# Design review: a minibinder against cytochrome c3

The target is the 26 kDa cytochrome c3 of Desulfomicrobium norvegicum, possibly a single domain of it: ETFEIPESVTMSPKQFEGYTPKKGDVTFNHASHMDIACQQCHHTVPDTYTIESCMTEGCHDNIKERTEISSVYRTFHTTKDSEKSCVGCHRELKRQGPSDAPLACNSCHVQ

The starting design is a 65-residue minibinder: QNFKVRFYRLEFKGFNILMDVAIIGDNAIFMVKGKKAIVVPLSEIPVDDESLREKAKEVLKKIFQ

Structure prediction before any mutation:
Amino acid sequence: ETFEIPESVTMSPKQFEGYTPKKGDVTFNHASHMDIACQQCHHTVPDTYTIESCMTEGCHDNIKERTEISSVYRTFHTTKDSEKSCVGCHRELKRQGPSDAPLACNSCHVQ
Amino acid sequence: QNFKVRFYRLEFKGFNILMDVAIIGDNAIFMVKGKKAIVVPLSEIPVDDESLREKAKEVLKKIFQ
């Protein structure tokens, strides 16, 4: 019923066997997104009442295809209006006006 | 460091609305998909589950006025 949420999470596909990351890990900060409902990003919450990582096995765990709905890459970079992602949302904010939300590759990926 | 989140499924004008309530520091943040969050100091809310649920109902009415 009550969930403990880390203020910041490191997202790395290194957990997937056979994958050699071309870019560094991404650190996501929950505290800076507190004006957005959890369910807006965690889209299964209304059905499951649980919070899980996007890259949970059986969900977005496909590192080999970039175009599949199961794709790790697509999950974080899609700009389709019907899909929510980091890049899609940050790009839309920039279009609406001045925004500090990162968009450059190195602004999200660290070394 | 860590913060806590609860979900309340509430009825409003015949619709079922899922509200997220995040507790961080001295505040409770009430959120519904697609709407601006409402921040309420914890000093204004008894911390028991029934009081939080009742506050969530009150906040929900403000969000959908």
């Amino acid at each position: 019923e009550t969930f403990e949420i880390p203020e910041s999470v490191t997202m790395s596909p290194k957990q997937f066997e056979g994958y050699t990351p071309k870019k560094g890990d991404v650190t996501f900060n929950h505290a800076s997104h507190m004006d957005i409902a959890c369910q807006q990003c965690h889209h299964t919450v209304p059905d499951t009442y649980t919070i899980e990582s996007c890259m949970t096995e059986g969900c977005h765990d496909n590192i080999k295809e970039r175009t599949e709905i199961s794709s790790v890459y697509r999950t974080f970079h899609t700009t389709k209006d019907s899909e929510k992602s980091c890049v899609g949302c940050h790009r839309e904010l920039k279009r609406q006006g001045p925004s500090d939300a990162p968009l450059a590759c190195n602004s999200c990926h660290v070394q | 460091q860590n913060f806590k989140v609860r979900f309340y499924r509430l009825e409003f004008k015949g619709f079922n609305i899922l509200m997220d309530v995040a507790i961080i520091g001295d505040n409770a943040i009430f959120m519904v998909k697609g709407k601006k969050a409402i921040v309420v100091p914890l000093s204004e809310i008894p911390v028991d589950d029934e009081s939080l649920r009742e506050k969530a109902k009150e906040v929900l009415k403000k969000i959908f006025q």

The site comprises the target's N-terminal segment through Glu7, the helices and loop from His30 to Gln40, and a patch formed by Val45, Pro46, Tyr49 and Ile51. The binder's first strand pairs with the target's N-terminal strand, while its second and third strands lie across the rest of the site.

All structures and outcomes here are computed predictions, and none has been measured in an experiment. Each mutant is made from the best design so far, the incumbent, and compared with it. Edits always refer to binder residues.

## Phe3Leu, Leu18Ala and Asp20Leu

Binder Phe3, in the first strand, touches target Ile5, Glu7, His30 and Met34. In the binder's second strand, Leu18 meets target Gln39, Val45 and Pro46, and Asp20 hydrogen-bonds to target Cys38 and Gln39.

Computed binding goes down sharply, and no reliable pose emerges. Lost packing and lost hydrogen bonds could both contribute, but their shares cannot be separated.

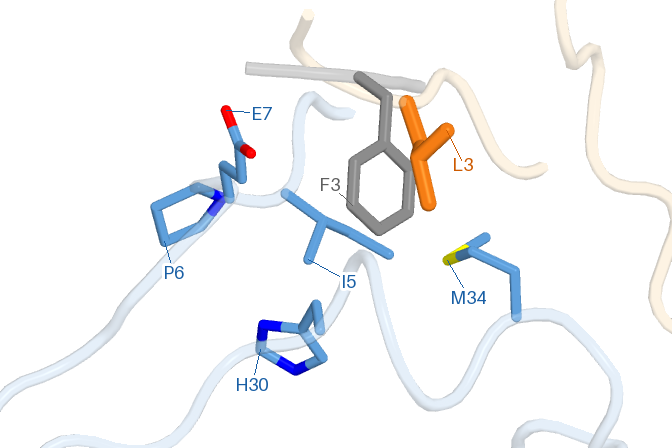
Phe3Leu, with the old side chain in gray, the new one in orange, and target Ile5, Pro6, Glu7, His30 and Met34 in blue. Throughout, dashed lines are the polar contacts of just the one model drawn; the description keeps to bonds found in a majority of the models.

## Phe3Glu

This edit alone swaps the ring lying against target Ile5, His30 and Met34 for a carboxylate. Computed binding goes far down, leaving the binder's placement uncertain. The likely cause is that a charged group cannot replace the ring's packing on a largely nonpolar surface.

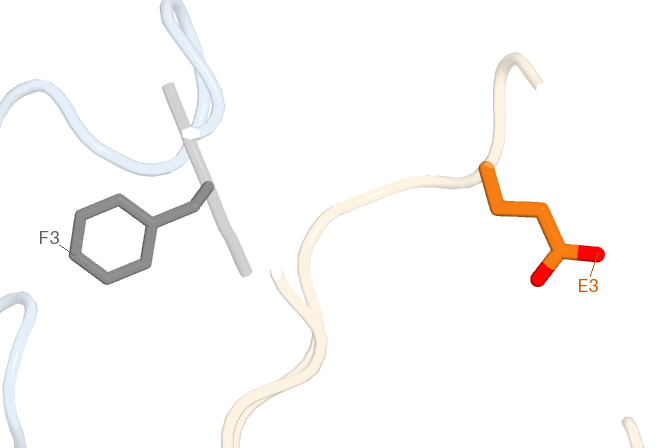
Phe3Glu, with the old binder overlaid on the new pose and no target residue near enough to draw.

## Phe3Leu, Lys4His and Ala37Asn

Leucine at binder position 3 now comes with edits to Lys4, which rests on target Thr2 and Glu4, and to loop residue Ala37, which grazes target Met34 and Asp35.

Computed binding goes down by a large margin, with no dependable pose. A poorer fit along the first strand is plausible, though no edit is isolated.

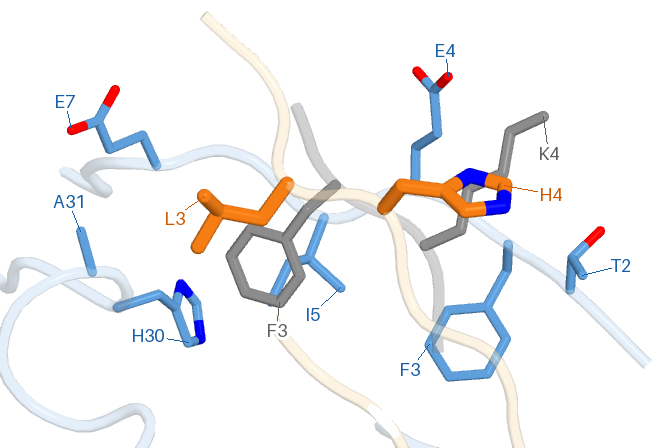
Phe3Leu and Lys4His beside target Thr2, Phe3, Glu4, Ile5, Glu7, His30 and Ala31.

## Leu18Gln

Binder Leu18 lies against target Gln39, Val45 and Pro46. With glutamine in its place, computed binding is about the same, so the starting design remains the incumbent.

The glutamine keeps the backbone hydrogen bond and packing with target Gln39 but loses the other contacts. Nearer the binder's N-terminus, Asn2 gains a hydrogen bond to target Glu4. The leucine's nonpolar packing seems either dispensable or offset by such shifts.

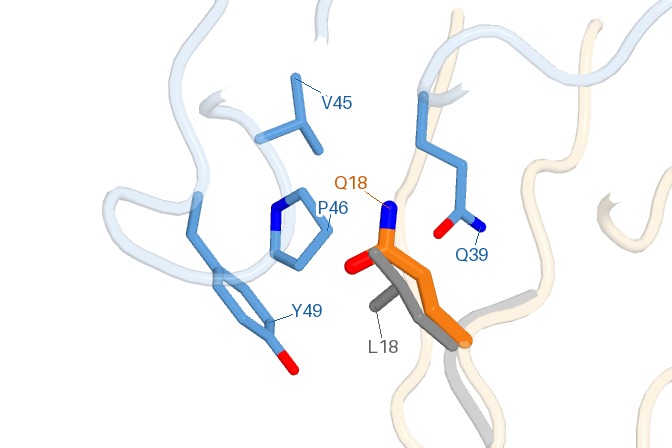
Leu18Gln with target Gln39, Val45, Pro46 and Tyr49.

## Phe3Ile, Leu18His and Lys35Ser

These edits replace the ring against target His30 and Met34, the leucine against target Val45 and Pro46, and a loop lysine that only brushes target Asp35.

Computed binding goes down, and the pose is too uncertain to read. Position 3 is a reasonable suspect, since position 18 tolerates glutamine, but histidine there may behave differently.

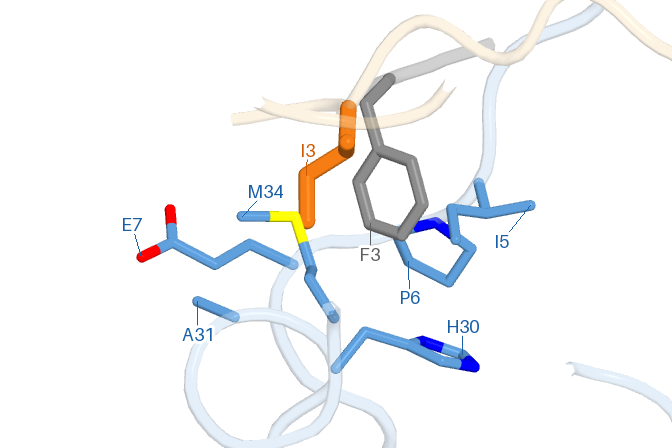
Phe3Ile among target Ile5, Pro6, Glu7, His30, Ala31 and Met34.

## Phe3Asn, Phe7Ile and Arg9Val

All these edits lie in the binder's first strand. Beyond the ring at position 3, Phe7 contacts target Phe3, Cys38, Val45 and Ile51, while binder Arg9 hydrogen-bonds to target Tyr49 and the Pro46 backbone.

Computed binding goes down for this mutant, which has no trustworthy pose. Smaller side chains probably leave the target surface along this strand less well covered.

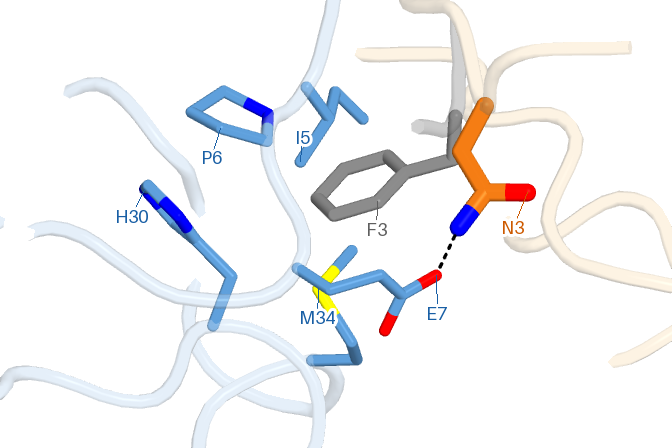
Phe3Asn near target Ile5, Pro6, Glu7, His30 and Met34.

## Asn16Arg

Binder Asn16, in the second strand, makes no lasting contact with the target. With arginine there, computed binding goes up, and the mutant becomes the incumbent.

The arginine has no stable partner on the target either. Binder Leu18 gains packing with target Tyr49, while hydrogen bonds from binder Arg9 to target Pro46 and from binder Gly34 to target Gln40 disappear. These contacts do not clearly explain the gain.

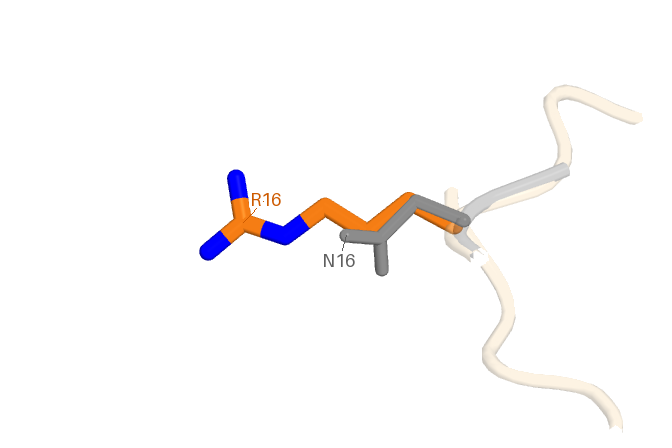
Asn16Arg, with no target residue close enough to show.

## Ala37Ser, Ile38Lys and Asp48Glu

Binder Ala37 skims target Met34 and Asp35. Binder Ile38, in the fourth strand, and Asp48, in a loop, have no persistent target contacts.

Computed binding goes down steeply, and the binder has no well-defined placement. Direct contacts offer little explanation. Putting a charge in place of a strand isoleucine might disturb the binder's own fold, but that is untested.

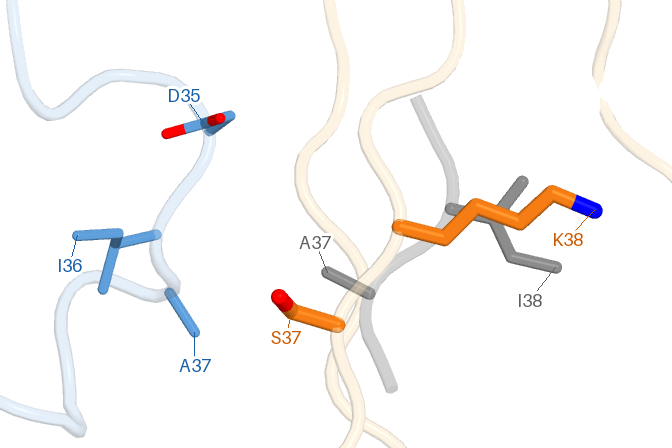
Ala37Ser and Ile38Lys near target Asp35, Ile36 and Ala37, with the old binder overlaid on the new pose.

## Asp20Trp

Binder Asp20 sits against target Ala37 and Cys38, hydrogen-bonding to the target backbone at Cys38 and Gln39 and to the Gln39 side chain. With tryptophan as the only edit, computed binding goes far down and no credible pose remains.

A short carboxylate suits the exposed backbone NH groups at the start of a helix. Tryptophan cannot accept those bonds and is probably too bulky as well.

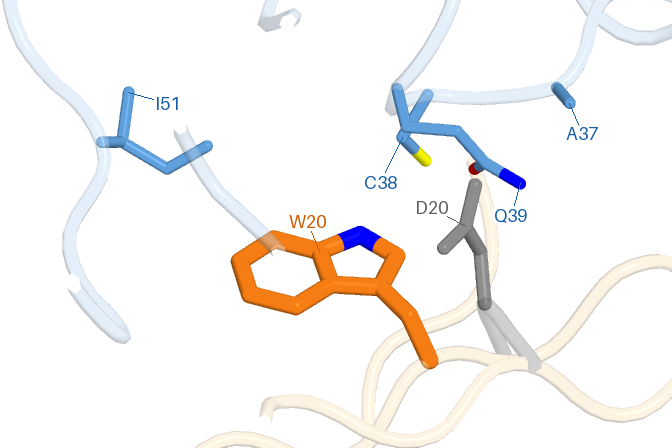
Asp20Trp against target Ala37, Cys38, Gln39 and Ile51.

## Ile24Glu

Binder Ile24, in the second strand, only just reaches target Ala31. Glutamate leaves computed binding essentially unchanged and is not carried forward.

The new side chain grazes target Ala31 and Met34. Elsewhere, binder Phe7 gains contact with target Tyr49, while binder Leu18 and Met31 lose some packing. Position 24 appears peripheral enough to tolerate a charge.

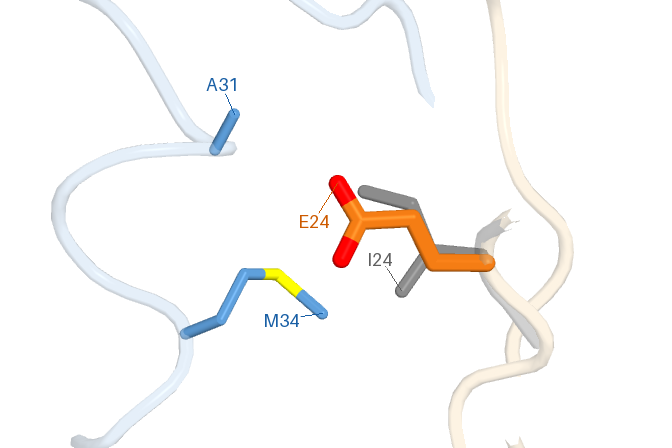
Ile24Glu beside target Ala31 and Met34.

## Asp20Ile

A branched hydrocarbon replaces the aspartate that hydrogen-bonds to target Cys38 and Gln39. Computed binding goes down heavily, without a reliable pose. Isoleucine is much smaller than tryptophan, so the missing polar bonds account for both results better than bulk alone does.

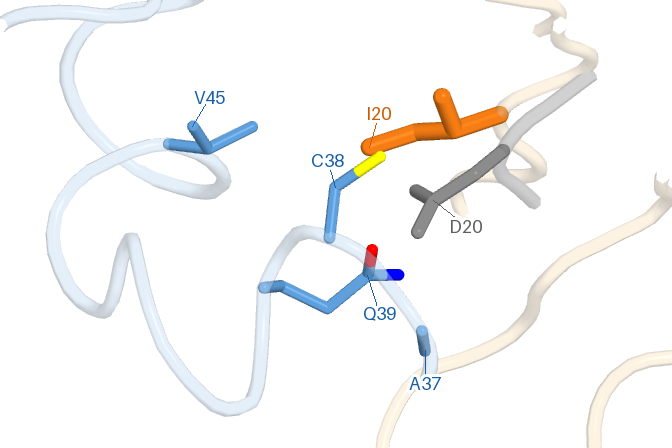
Asp20Ile with target Ala37, Cys38, Gln39 and Val45.

## Phe3Leu, Arg9Phe and Phe15Gly

In the incumbent, Phe3 touches target Ile5, Glu7, His30 and Met34. Binder Arg9 hydrogen-bonds to target Tyr49, and binder Phe15 has no regular target contact. Computed binding goes down.

This pose can be read. Binder Leu3 keeps its backbone bond to target Ile5 but no longer packs against that residue. Binder Phe9 lies on target Pro46 and Tyr49 without the hydrogen bond, and binder Leu18 loses target Val45 and Tyr49. These losses may explain the drop, as might a second strand loosened by glycine.

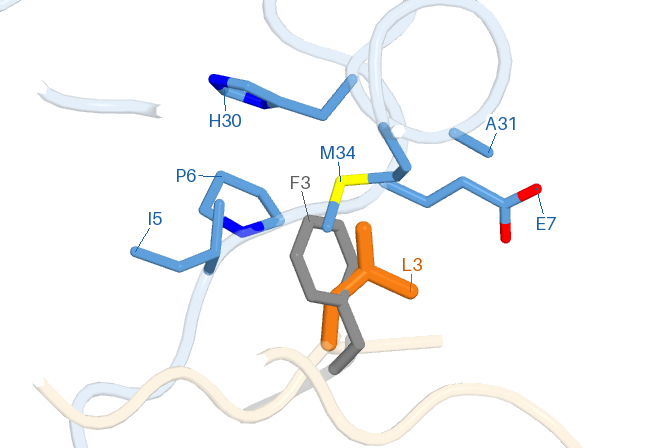
Phe3Leu among target Ile5, Pro6, Glu7, His30, Ala31 and Met34.

## Asn2Ser, Phe7Lys and Asp20Leu

Binder Asn2 touches target Ile5 and Pro6, and binder Phe7 sits among target Phe3, Cys38, Val45 and Ile51. Binder Asp20 supplies the bonds to target Cys38 and Gln39.

Computed binding goes a long way down, and the pose is unresolved. Losing the aspartate could be enough, judging by the single edits there. Lysine in a nonpolar patch may add to the cost.

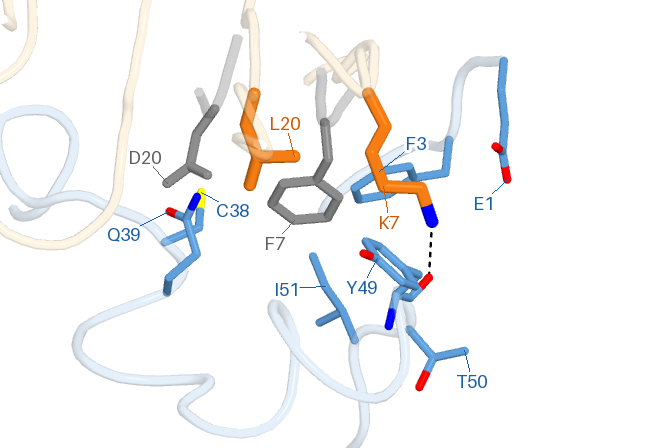
Phe7Lys and Asp20Leu with target Glu1, Phe3, Cys38, Gln39, Tyr49, Thr50 and Ile51.

## Gln1Pro and Ile24Lys

Binder Gln1 shares a backbone hydrogen bond with target Glu7, and binder Ile24 lightly touches target Ala31. Computed binding goes up, so both edits join Asn16Arg in the incumbent.

The proline keeps the backbone bond and adds packing against target Glu7. The lysine contacts target Ala31 and forms a salt bridge with the same glutamate. On this mutant alone, either edit could be responsible.

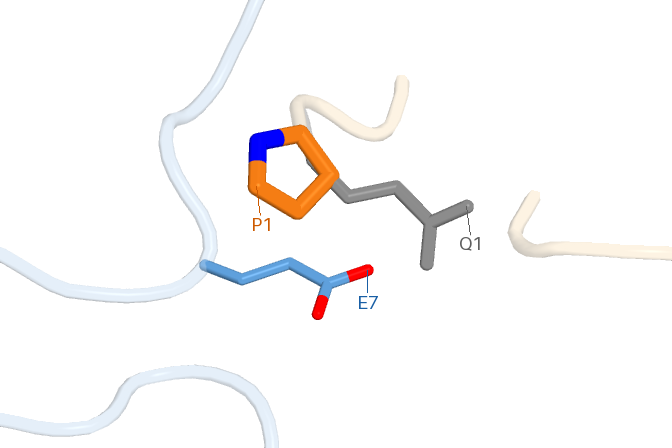
Gln1Pro next to target Glu7.

## Lys24Ile

This reversal removes the lysine that bridges to target Glu7 while keeping binder Pro1. Computed binding holds about level, and the incumbent keeps Lys24.

The isoleucine touches target Glu7 without a salt bridge, and binder Met31 regains target Met34. The charge pair therefore seems to add little, which points to the proline as the likelier source of the preceding gain.

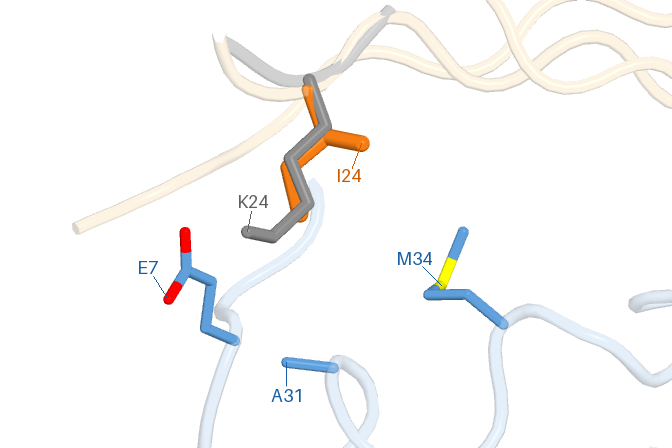
Lys24Ile near target Glu7, Ala31 and Met34.

## Asn2Tyr, Met31Tyr and Lys33Val

Binder Asn2 rests on target Ile5, and binder Met31, in the third strand, on target Ala37. Binder Lys33 touches target Gln39 and Gln40 and forms a salt bridge with target Glu83. Computed binding goes up slightly, and all three edits are carried forward.

Binder Tyr2 makes a backbone bond with target Ile5 and contacts target Pro6, Glu7 and Ala31, while binder Pro1 shifts from target Glu7 to Glu4. Binder Tyr31 hydrogen-bonds to the target Met34 backbone and covers target Met34, Ile36 and Ala37. The valine retains the glutamine contacts but not the salt bridge. The tyrosines' broader contact may narrowly outweigh the losses, though neither is tested alone.

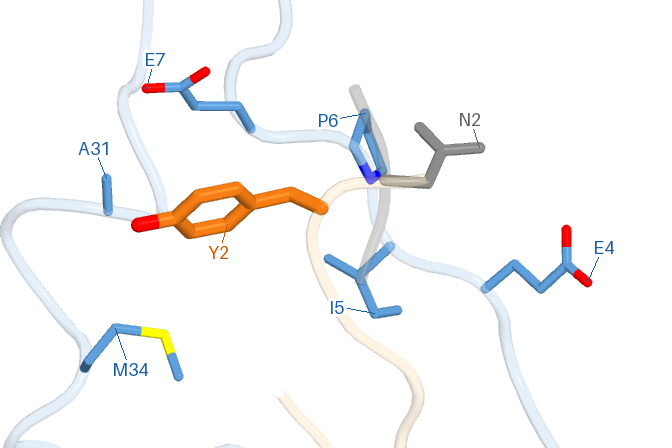
Asn2Tyr with target Glu4, Ile5, Pro6, Glu7, Ala31 and Met34.

## Lys4Arg, Arg6Ile and Val33Trp

Binder Lys4 lies on target Thr2 and Glu4, binder Arg6 hydrogen-bonds to target Thr2, and binder Val33 meets target Gln39 and Gln40. Computed binding barely moves, and the incumbent stands.

The new arginine keeps the lysine's contacts, the isoleucine touches target Thr2 without a hydrogen bond, and the tryptophan finds no lasting partner. Binder Tyr2 loses its backbone bond, while binder Gly34 gains one to target Ala37. The edited positions appear permissive, although opposing effects could cancel.

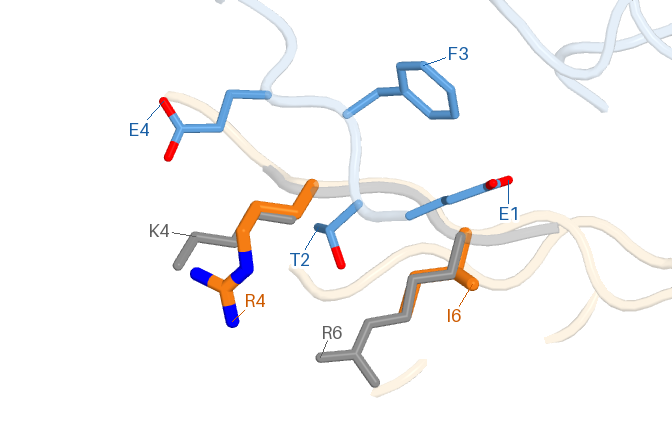
Lys4Arg and Arg6Ile alongside target Glu1, Thr2, Phe3 and Glu4.

## Lys4Leu

Leucine replaces the lysine lying against target Thr2 and Glu4. Computed binding stays about the same, and the edit is not kept.

The leucine touches the same residues, and binder Arg9 loses its hydrogen bond to target Tyr49. A positive charge at position 4 seems unnecessary despite the neighboring glutamate.

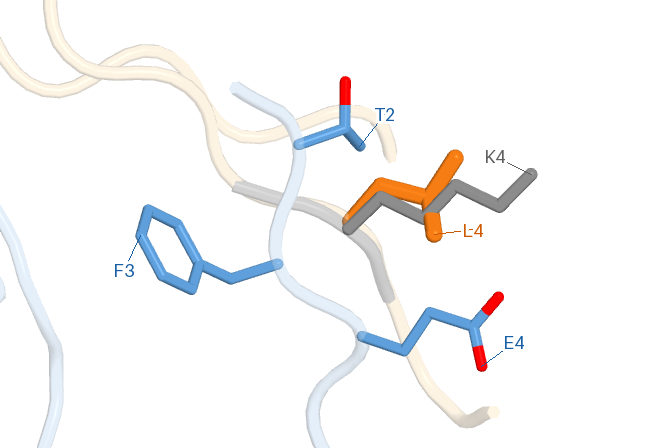
Lys4Leu beside target Thr2, Phe3 and Glu4.

## The design with Gln1Pro, Asn2Tyr, Asn16Arg, Ile24Lys, Met31Tyr and Lys33Val

The best design overall carries these six edits: PYFKVRFYRLEFKGFRILMDVAIKGDNAIFYVVGKKAIVVPLSEIPVDDESLREKAKEVLKKIFQ

Its computed binding is far above that of the starting design, and its interface is predicted with moderate confidence.

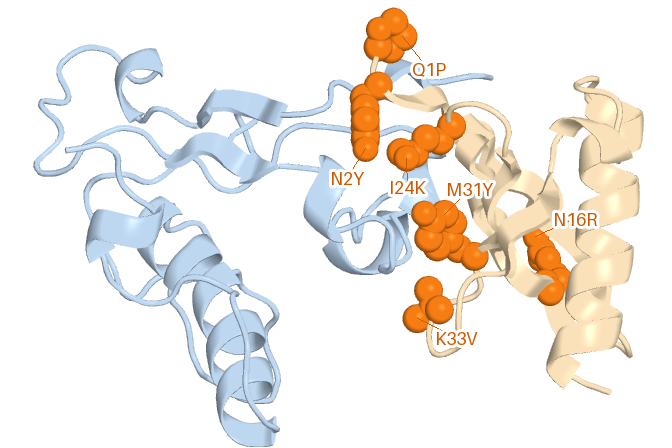
The whole final complex, with the target in pale blue, the binder in pale orange, and side chains that differ from the start as orange spheres.

## What the target wants

The predictions favor a binder strand paired with target Phe3 and Ile5, supported by nonpolar packing. Binder position 3 favors phenylalanine against target Ile5, His30 and Met34. Every mutant that replaces it has lower computed binding, although only glutamate is tested alone. Binder Phe7 also looks worth keeping against target Phe3, Cys38, Val45 and Ile51, on the weaker evidence of combined edits.

At binder position 20, the predictions favor aspartate, which hydrogen-bonds to target Cys38 and Gln39. They also favor arginine at position 16, for unclear reasons, and probably proline at position 1. Tyrosines at positions 2 and 31 with valine at 33 give a slight predicted gain as a set. Binder positions 4, 18 and 24 leave room for variation, and salt bridges at the rim appear optional.

The clearest things to avoid are a nonpolar side chain at binder position 20 and a negative charge in place of the ring at position 3. Residues with little target contact also need care, since Ala37Ser, Ile38Lys and Asp48Glu together send computed binding far down.